Target, an Imm33 domain-containing immunity protein from Burkholderiales: MTSLTCVATEVITTRQKPVGYAYRTAPATPTDSGWRFLSGSESEKYMNQPTHYITCVLADFALEHPDVVPLLDHPAGSAFERADASEAFEAVPLE

Starting nanobody: QVQLQESGGGLVQAGGSLRLSCAASGTDFIFLYMGWYRQAPGKEREFVATIDINGTTYYADSVKGRFTISRDNAKNTVYLQMNSLKPEDTAVYYCAVEAPRARRPRELDNYWGQGTQVTVSS

This is the structural model for those sequences.
Amino acid sequence: MTSLTCVATEVITTRQKPVGYAYRTAPATPTDSGWRFLSGSESEKYMNQPTHYITCVLADFALEHPDVVPLLDHPAGSAFERADASEAFEAVPLE
Amino acid sequence: QVQLQESGGGLVQAGGSLRLSCAASGTDFIFLYMGWYRQAPGKEREFVATIDINGTTYYADSVKGRFTISRDNAKNTVYLQMNSLKPEDTAVYYCAVEAPRARRPRELDNYWGQGTQVTVSS
């Protein structure tokens, strides 16, 4: 079974910021889970730099960020946010 | 508003080549993924190839070694070079892109072109 992937911004993977915004979109590749993880504080200028995106193995990412585990069973079109790591994620519309 | 304009489709003999292009306009985004999907009559749409924001490429097994995807971020354009074409490659080819999404949701995170027909005669 091929491991599914996700994409996270480098502030999460490299600077160890917690996830504050997560959404699931249509898979871009056959192994893509569709999950995208952000701190929630990324500026548009930050988001427009290729080196700011890291492809991760979803299972490994979930081990390092266990707060996202309850989100992972939600279908494409789902999004979640929280103001900080001490709060639970709340579902939000992708629109 | 993001608009996708596909070009390069047409009729070609088996063994021939075509180059598809898809240009995105109406945005400053560099897309996380740009890619190609295809749909033959009576079949489900299937993945063909995708290229990520860092230039990493992904291919369906059926096209590996024959198709090459590339992108030009300055032009917000993705290309599909299709070589050694077979009748089985006959389909409508769709360009698809994924925009990066900030904390506040944007209008859409995925955009699709209208499709361009590729027909490979035997």

Residues are numbered sequentially along each chain, without an antibody numbering scheme. The nanobody covers target strand residues V7, Y21, Y23, R36 and Y53, a loop from T25 to D32, and helical N48 and P50. All structures and binding effects here are a prediction model's presumably reasonable guesses, and none is measured.

## Variant 1: L32P+E98L+D109F

Binder L32 touches target Y53, E98 forms a salt bridge with target R36, and D109 hydrogen-bonds to target T25. The combination is predicted to be severely damaging. No reliable pose emerges. Lost polar partners or proline's backbone constraint could be responsible.

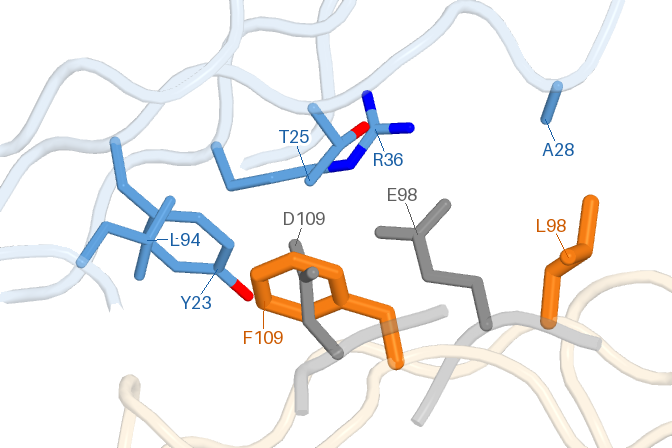
E98L and D109F near target T25 and R36, with old side chains gray, new ones orange and target residues blue. Each close-up shows one of several predicted models, with close polar atoms joined by dashes; the text follows the consensus of the predictions, so the two can differ.

## Variant 2: I30E+T50N+Y58H

Binder I30 lies against target N48 and P50. T50 and Y58 meet target T29, and T50 also hydrogen-bonds to target A28's backbone. Predicted affinity decreases sharply. The model cannot place the binder with confidence, perhaps because more polar side chains suit these packing sites poorly.

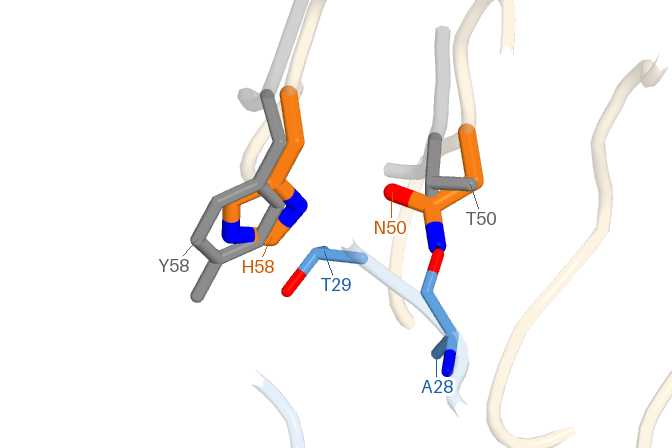
T50N and Y58H beside target A28 and T29.

## Variant 3: L108H

L108, in CDR3, has no lasting contact with the target. Histidine is computed to be favorable, and this becomes the best design so far. H108 has no lasting contact either. Binder R103 gains packing against target E81, but the contacts leave the benefit largely unexplained.

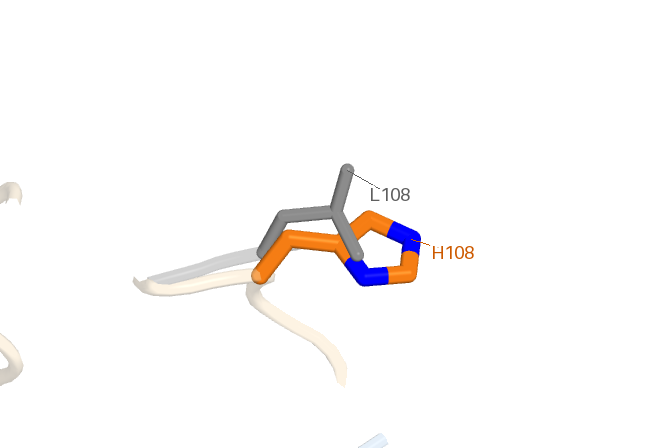
L108H, with no target residue close enough to draw.

## Variant 4: Y33F+A102V

Binder Y33 rests on target V7 and A28, while A102 only grazes target Y21, L38 and M47. The pair is predicted to strengthen binding and is carried forward. F33 keeps the same partners, and V102 packs against target M47. Added nonpolar contact may help, though neither replacement is tested alone.

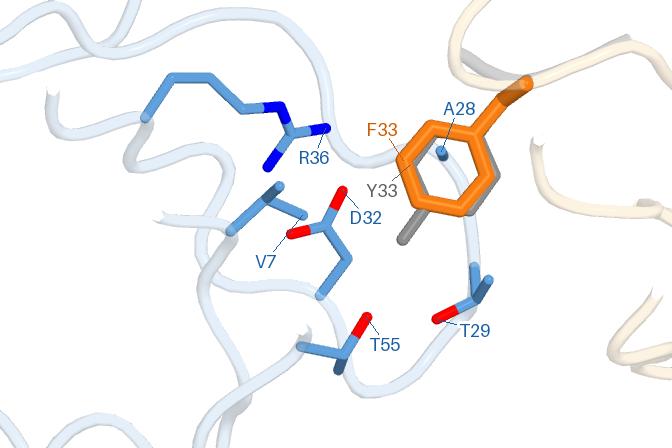
Y33F among target V7, A28, T29 and R36.

## Variant 5: I30M+R101S+P105I

Binder I30 touches target P50 and makes a backbone hydrogen bond to N48. R101 packs and bonds similarly with target Y23, and P105 has no regular partner. Predicted affinity increases, so all three replacements stay. M30 adds packing with target N48, S101 preserves the Y23 contacts, and I105 reaches target E44. The broader packing may outweigh the loss of binder D109's hydrogen bond.

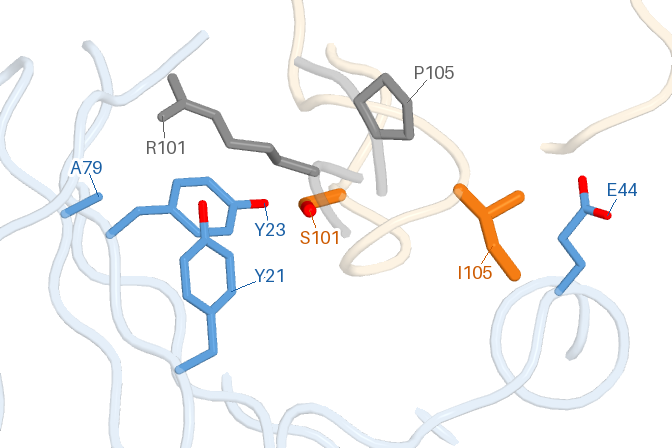
R101S and P105I near target Y21, Y23 and E44.

## Variant 6: P100I

P100, in CDR3, sits against target Y53. This variant is expected to be a stronger binder and becomes the best design so far. I100 contacts target M47, while binder M30 reaches target Y53 but loses its backbone hydrogen bond. Replacing proline plausibly lets the loop settle more closely around the nonpolar methionine.

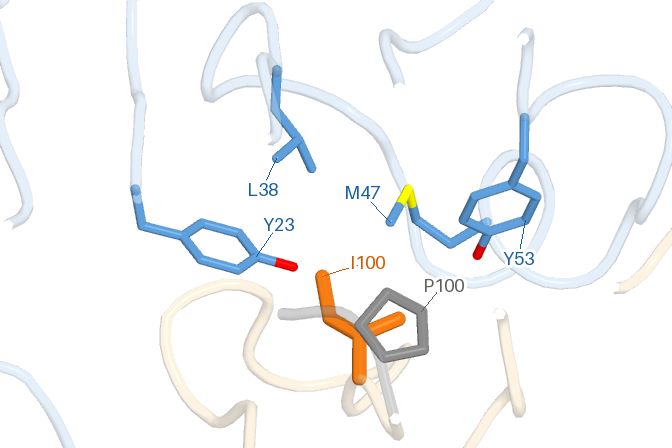
P100I among target Y23, L38, M47 and Y53.

## Variant 7: V102I

Binder V102 now touches target E44, M47 and N48. Isoleucine is predicted to be tolerated without clear gain, so valine stays. The partners are unchanged, suggesting the extra carbon finds little more to cover.

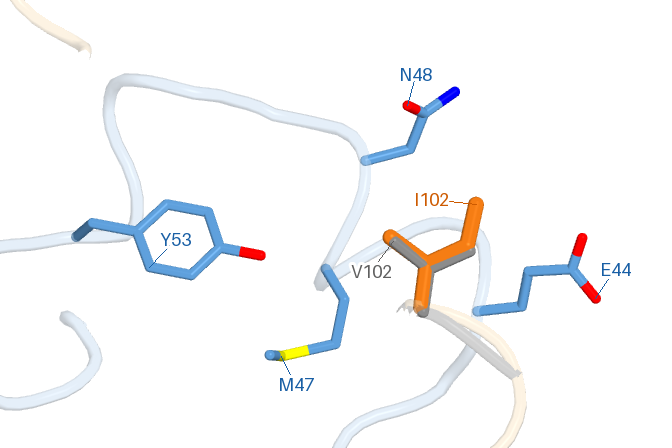
V102I beside target E44, M47 and N48.

## Variant 8: V102A+H108L

Both positions revert to their starting residues. Binder V102 meets target E44, M47 and N48, and H108 now lies against target Y21 and Y23, hydrogen-bonding to Y21. The reversal is predicted to weaken binding and is dropped. A102 loses target N48, and L108 retains only Y23. Either loss could matter, and histidine's role fits its earlier predicted benefit.

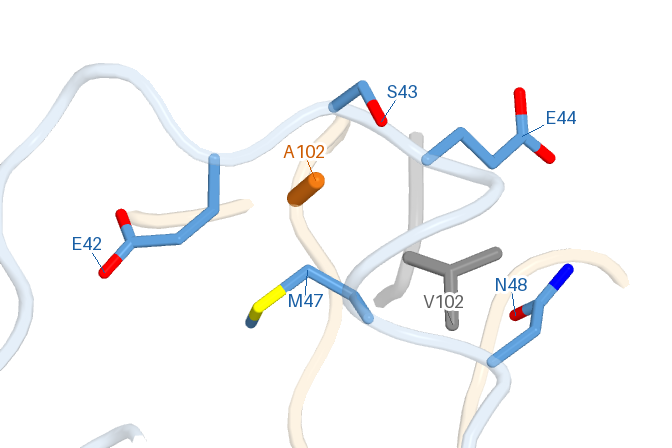
V102A near target E44, M47 and N48.

## Variant 9: M30F+E98D

Binder M30 spans target N48, P50 and Y53. E98 pairs with target R36, close to the like-charged D32. The replacements are computed to be unfavorable and are not kept. F30 adds target Q49 and D98 retains the salt bridge, but binder I53 loses target Y53. The rigid ring or shorter acid may shift neighboring packing.

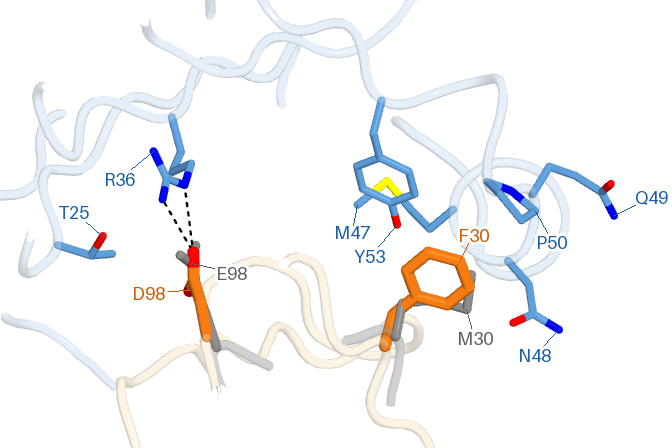
M30F and E98D with target R36, N48, P50 and Y53.

## Variant 10: F33E+T50Y+I100L

Binder F33 covers target V7, A28 and T29, T50 touches target T29, and I100 meets target M47. A much weaker binder is expected. There is no trustworthy pose to inspect, but a charge against nonpolar residues, or crowding by tyrosine, could be the cause.

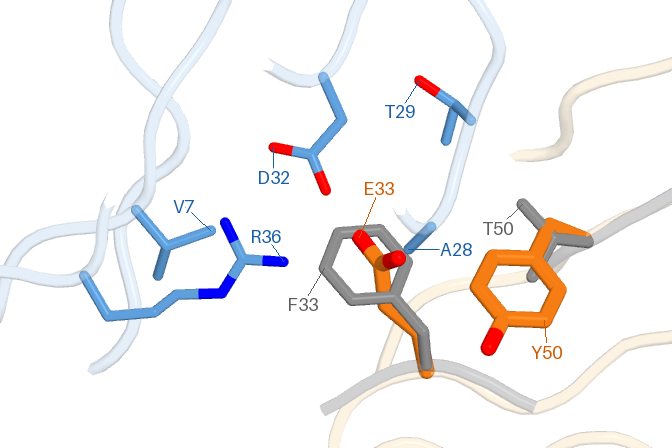
F33E and T50Y, laid onto the earlier design's pose, near target V7, A28 and T29.

## Variant 11: L32R+R103Y+H108M

Binder L32 contacts target Y53, R103 now forms a salt bridge with target E44, and H108 engages target Y21 and Y23. Predicted affinity decreases steeply. The pose is uncertain. Removing two polar interactions while putting a charge at a packing position offers several possible explanations.

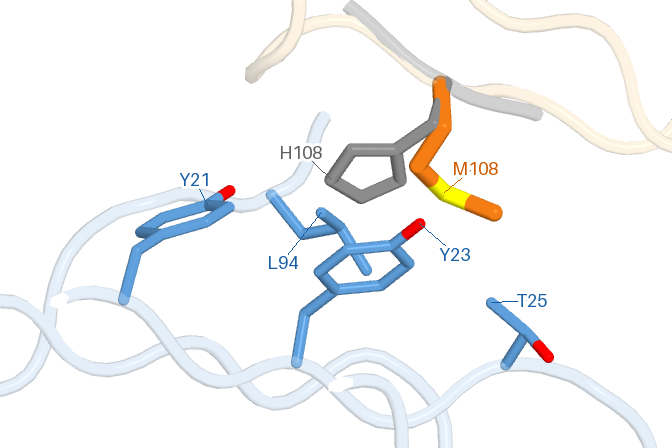
H108M beside target Y21, Y23 and T25.

## Variant 12: I53V+R106N

Binder I53 rests against target P50 and Y53, while R106 touches target Y21 and pairs with E81. The computed effect is neutral, and neither replacement is adopted. V53 keeps both partners. N106 trades the salt bridge for a hydrogen bond to target E95, which may compensate.

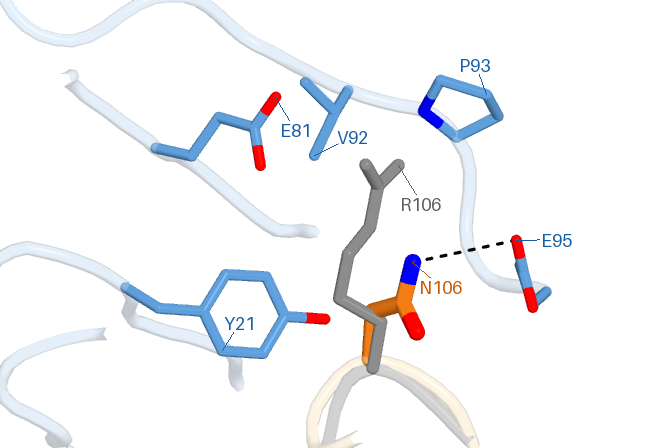
R106N near target Y21, E81 and E95.

## Variant 13: L32V

L32, in CDR1, leans on target Y53. Predicted affinity is essentially unchanged, and leucine remains. Valine reaches the same ring, so a smaller nonpolar side chain seems sufficient.

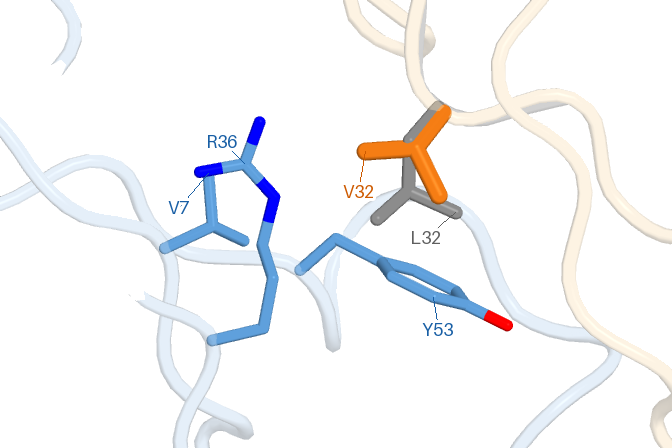
L32V with target V7, R36 and Y53.

## Variant 14: I105F

Binder I105 now lies over target L38, G40 and M47. Phenylalanine is predicted to be tolerated but does not displace the best design so far. It keeps those partners and adds target Y21. The patch apparently has room for a ring without rewarding it.

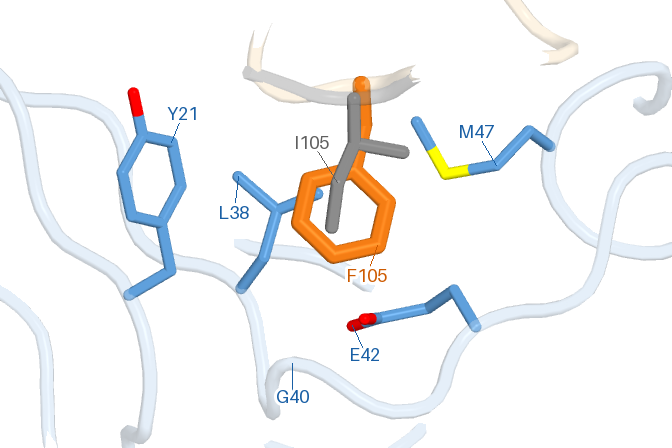
I105F among target Y21, L38, G40 and M47.

## Variant 15: F33M+I105L

Binder F33 contacts target V7, A28 and T29, and I105 contacts target L38, G40 and M47. Together the replacements are predicted to be damaging and are set aside. M33 keeps only target A28, and L105 loses G40. New hydrogen bonds from binder Y37 to the target loop's backbone apparently cannot offset the thinner packing.

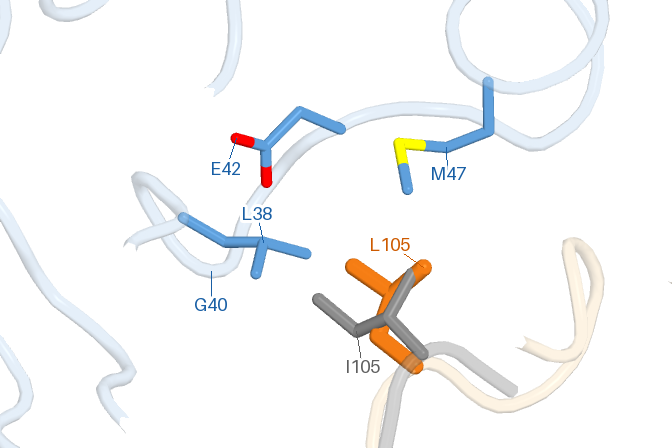
I105L beside target L38, G40 and M47.

## Variant 16: Y58Q+I105Y

Binder Y58 lies against target T29, and I105 covers the target's L38, G40 and M47 patch. Binding is expected to stay about level, so neither is carried forward. Q58 hydrogen-bonds to target T29 and T31. Y105 exchanges target M47 for Y21 and bonds to G40's backbone. These polar gains may merely balance altered packing.

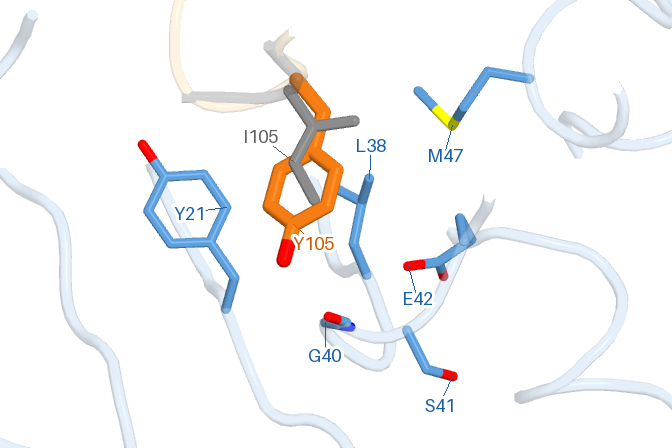
I105Y near target Y21, L38, G40 and M47.

## Variant 17: V102T

Binder V102 sits against target E44, M47 and N48. Threonine makes little difference to predicted affinity, and valine is retained. T102 loses target E44 but holds M47 and N48, suggesting that branched shape matters more than a wholly nonpolar surface.

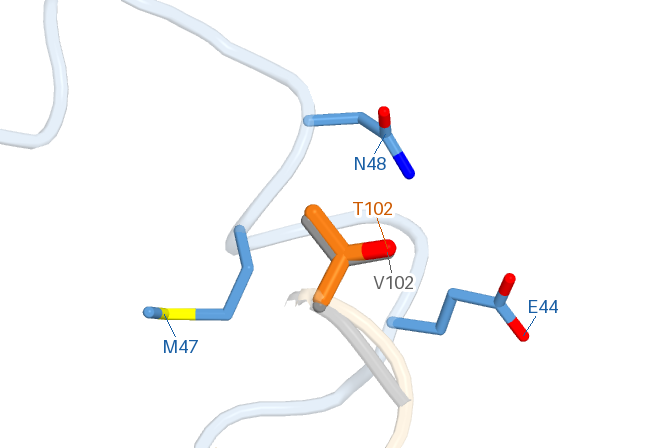
V102T beside target E44, M47 and N48.

## Variant 18: M30W+E98L+R106M

Binder M30 touches target N48, P50 and Y53, while E98 and R106 form salt bridges with target R36 and E81. The set is computed to be strongly unfavorable and is discarded. W30 bonds to target M47's backbone, L98 meets target A28, and M106 meets target E95. Both salt bridges vanish, and binder I53 and N54 lose contacts. Since variant 12 tolerates losing R106, suspicion falls more on the lost acid or bulky tryptophan.

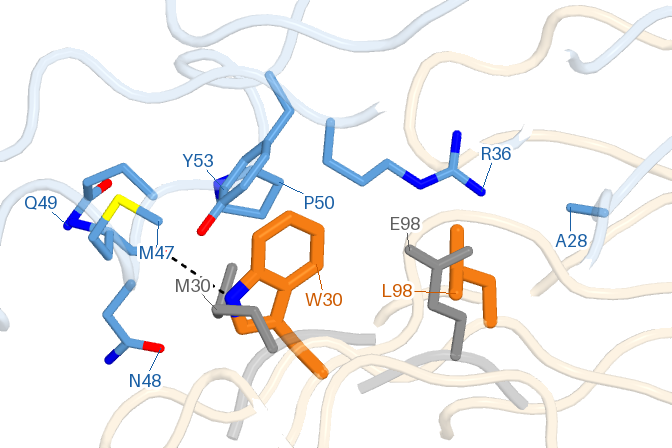
M30W and E98L with target R36, M47, P50 and Y53.

## The resulting design

The best design overall is variant 6, which carries I30M+Y33F+P100I+R101S+A102V+P105I+L108H: QVQLQESGGGLVQAGGSLRLSCAASGTDFMFLFMGWYRQAPGKEREFVATIDINGTTYYADSVKGRFTISRDNAKNTVYLQMNSLKPEDTAVYYCAVEAISVRRIREHDNYWGQGTQVTVSS

It is expected to bind far more strongly than the starting nanobody, and its interface is modelled with confidence.

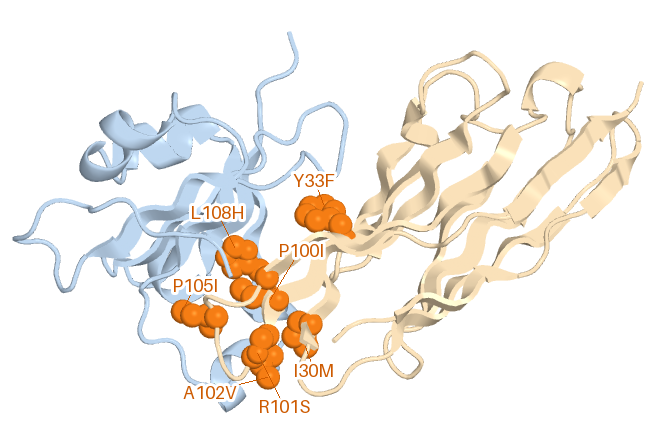
The final complex, with the target pale blue, the binder pale orange and side chains that differ from the start as orange spheres.

## What this target wants

The predictions favor nonpolar cover around target M47, supplied by binder I100, V102 and I105. Position 102 accepts valine, isoleucine or threonine, and 105 also accepts an aromatic ring without gain. Target P50 and Y53 suit medium aliphatic side chains at binder positions 30, 32 and 53. Binder F33, T50 and Y58 cover the target's A28 and T29 loop, though glutamine appears workable at 58.

Among polar contacts, the predictions favor binder H108 beside target Y21 and Y23, and E98 opposite target R36. Binder R103 also pairs with target E44, while R106's bridge to target E81 seems replaceable.

The models argue against large rings at binder position 30, charges at 30, 32 or 33, and losing the acid at 98. Each warning comes from combined replacements, so individual blame remains uncertain.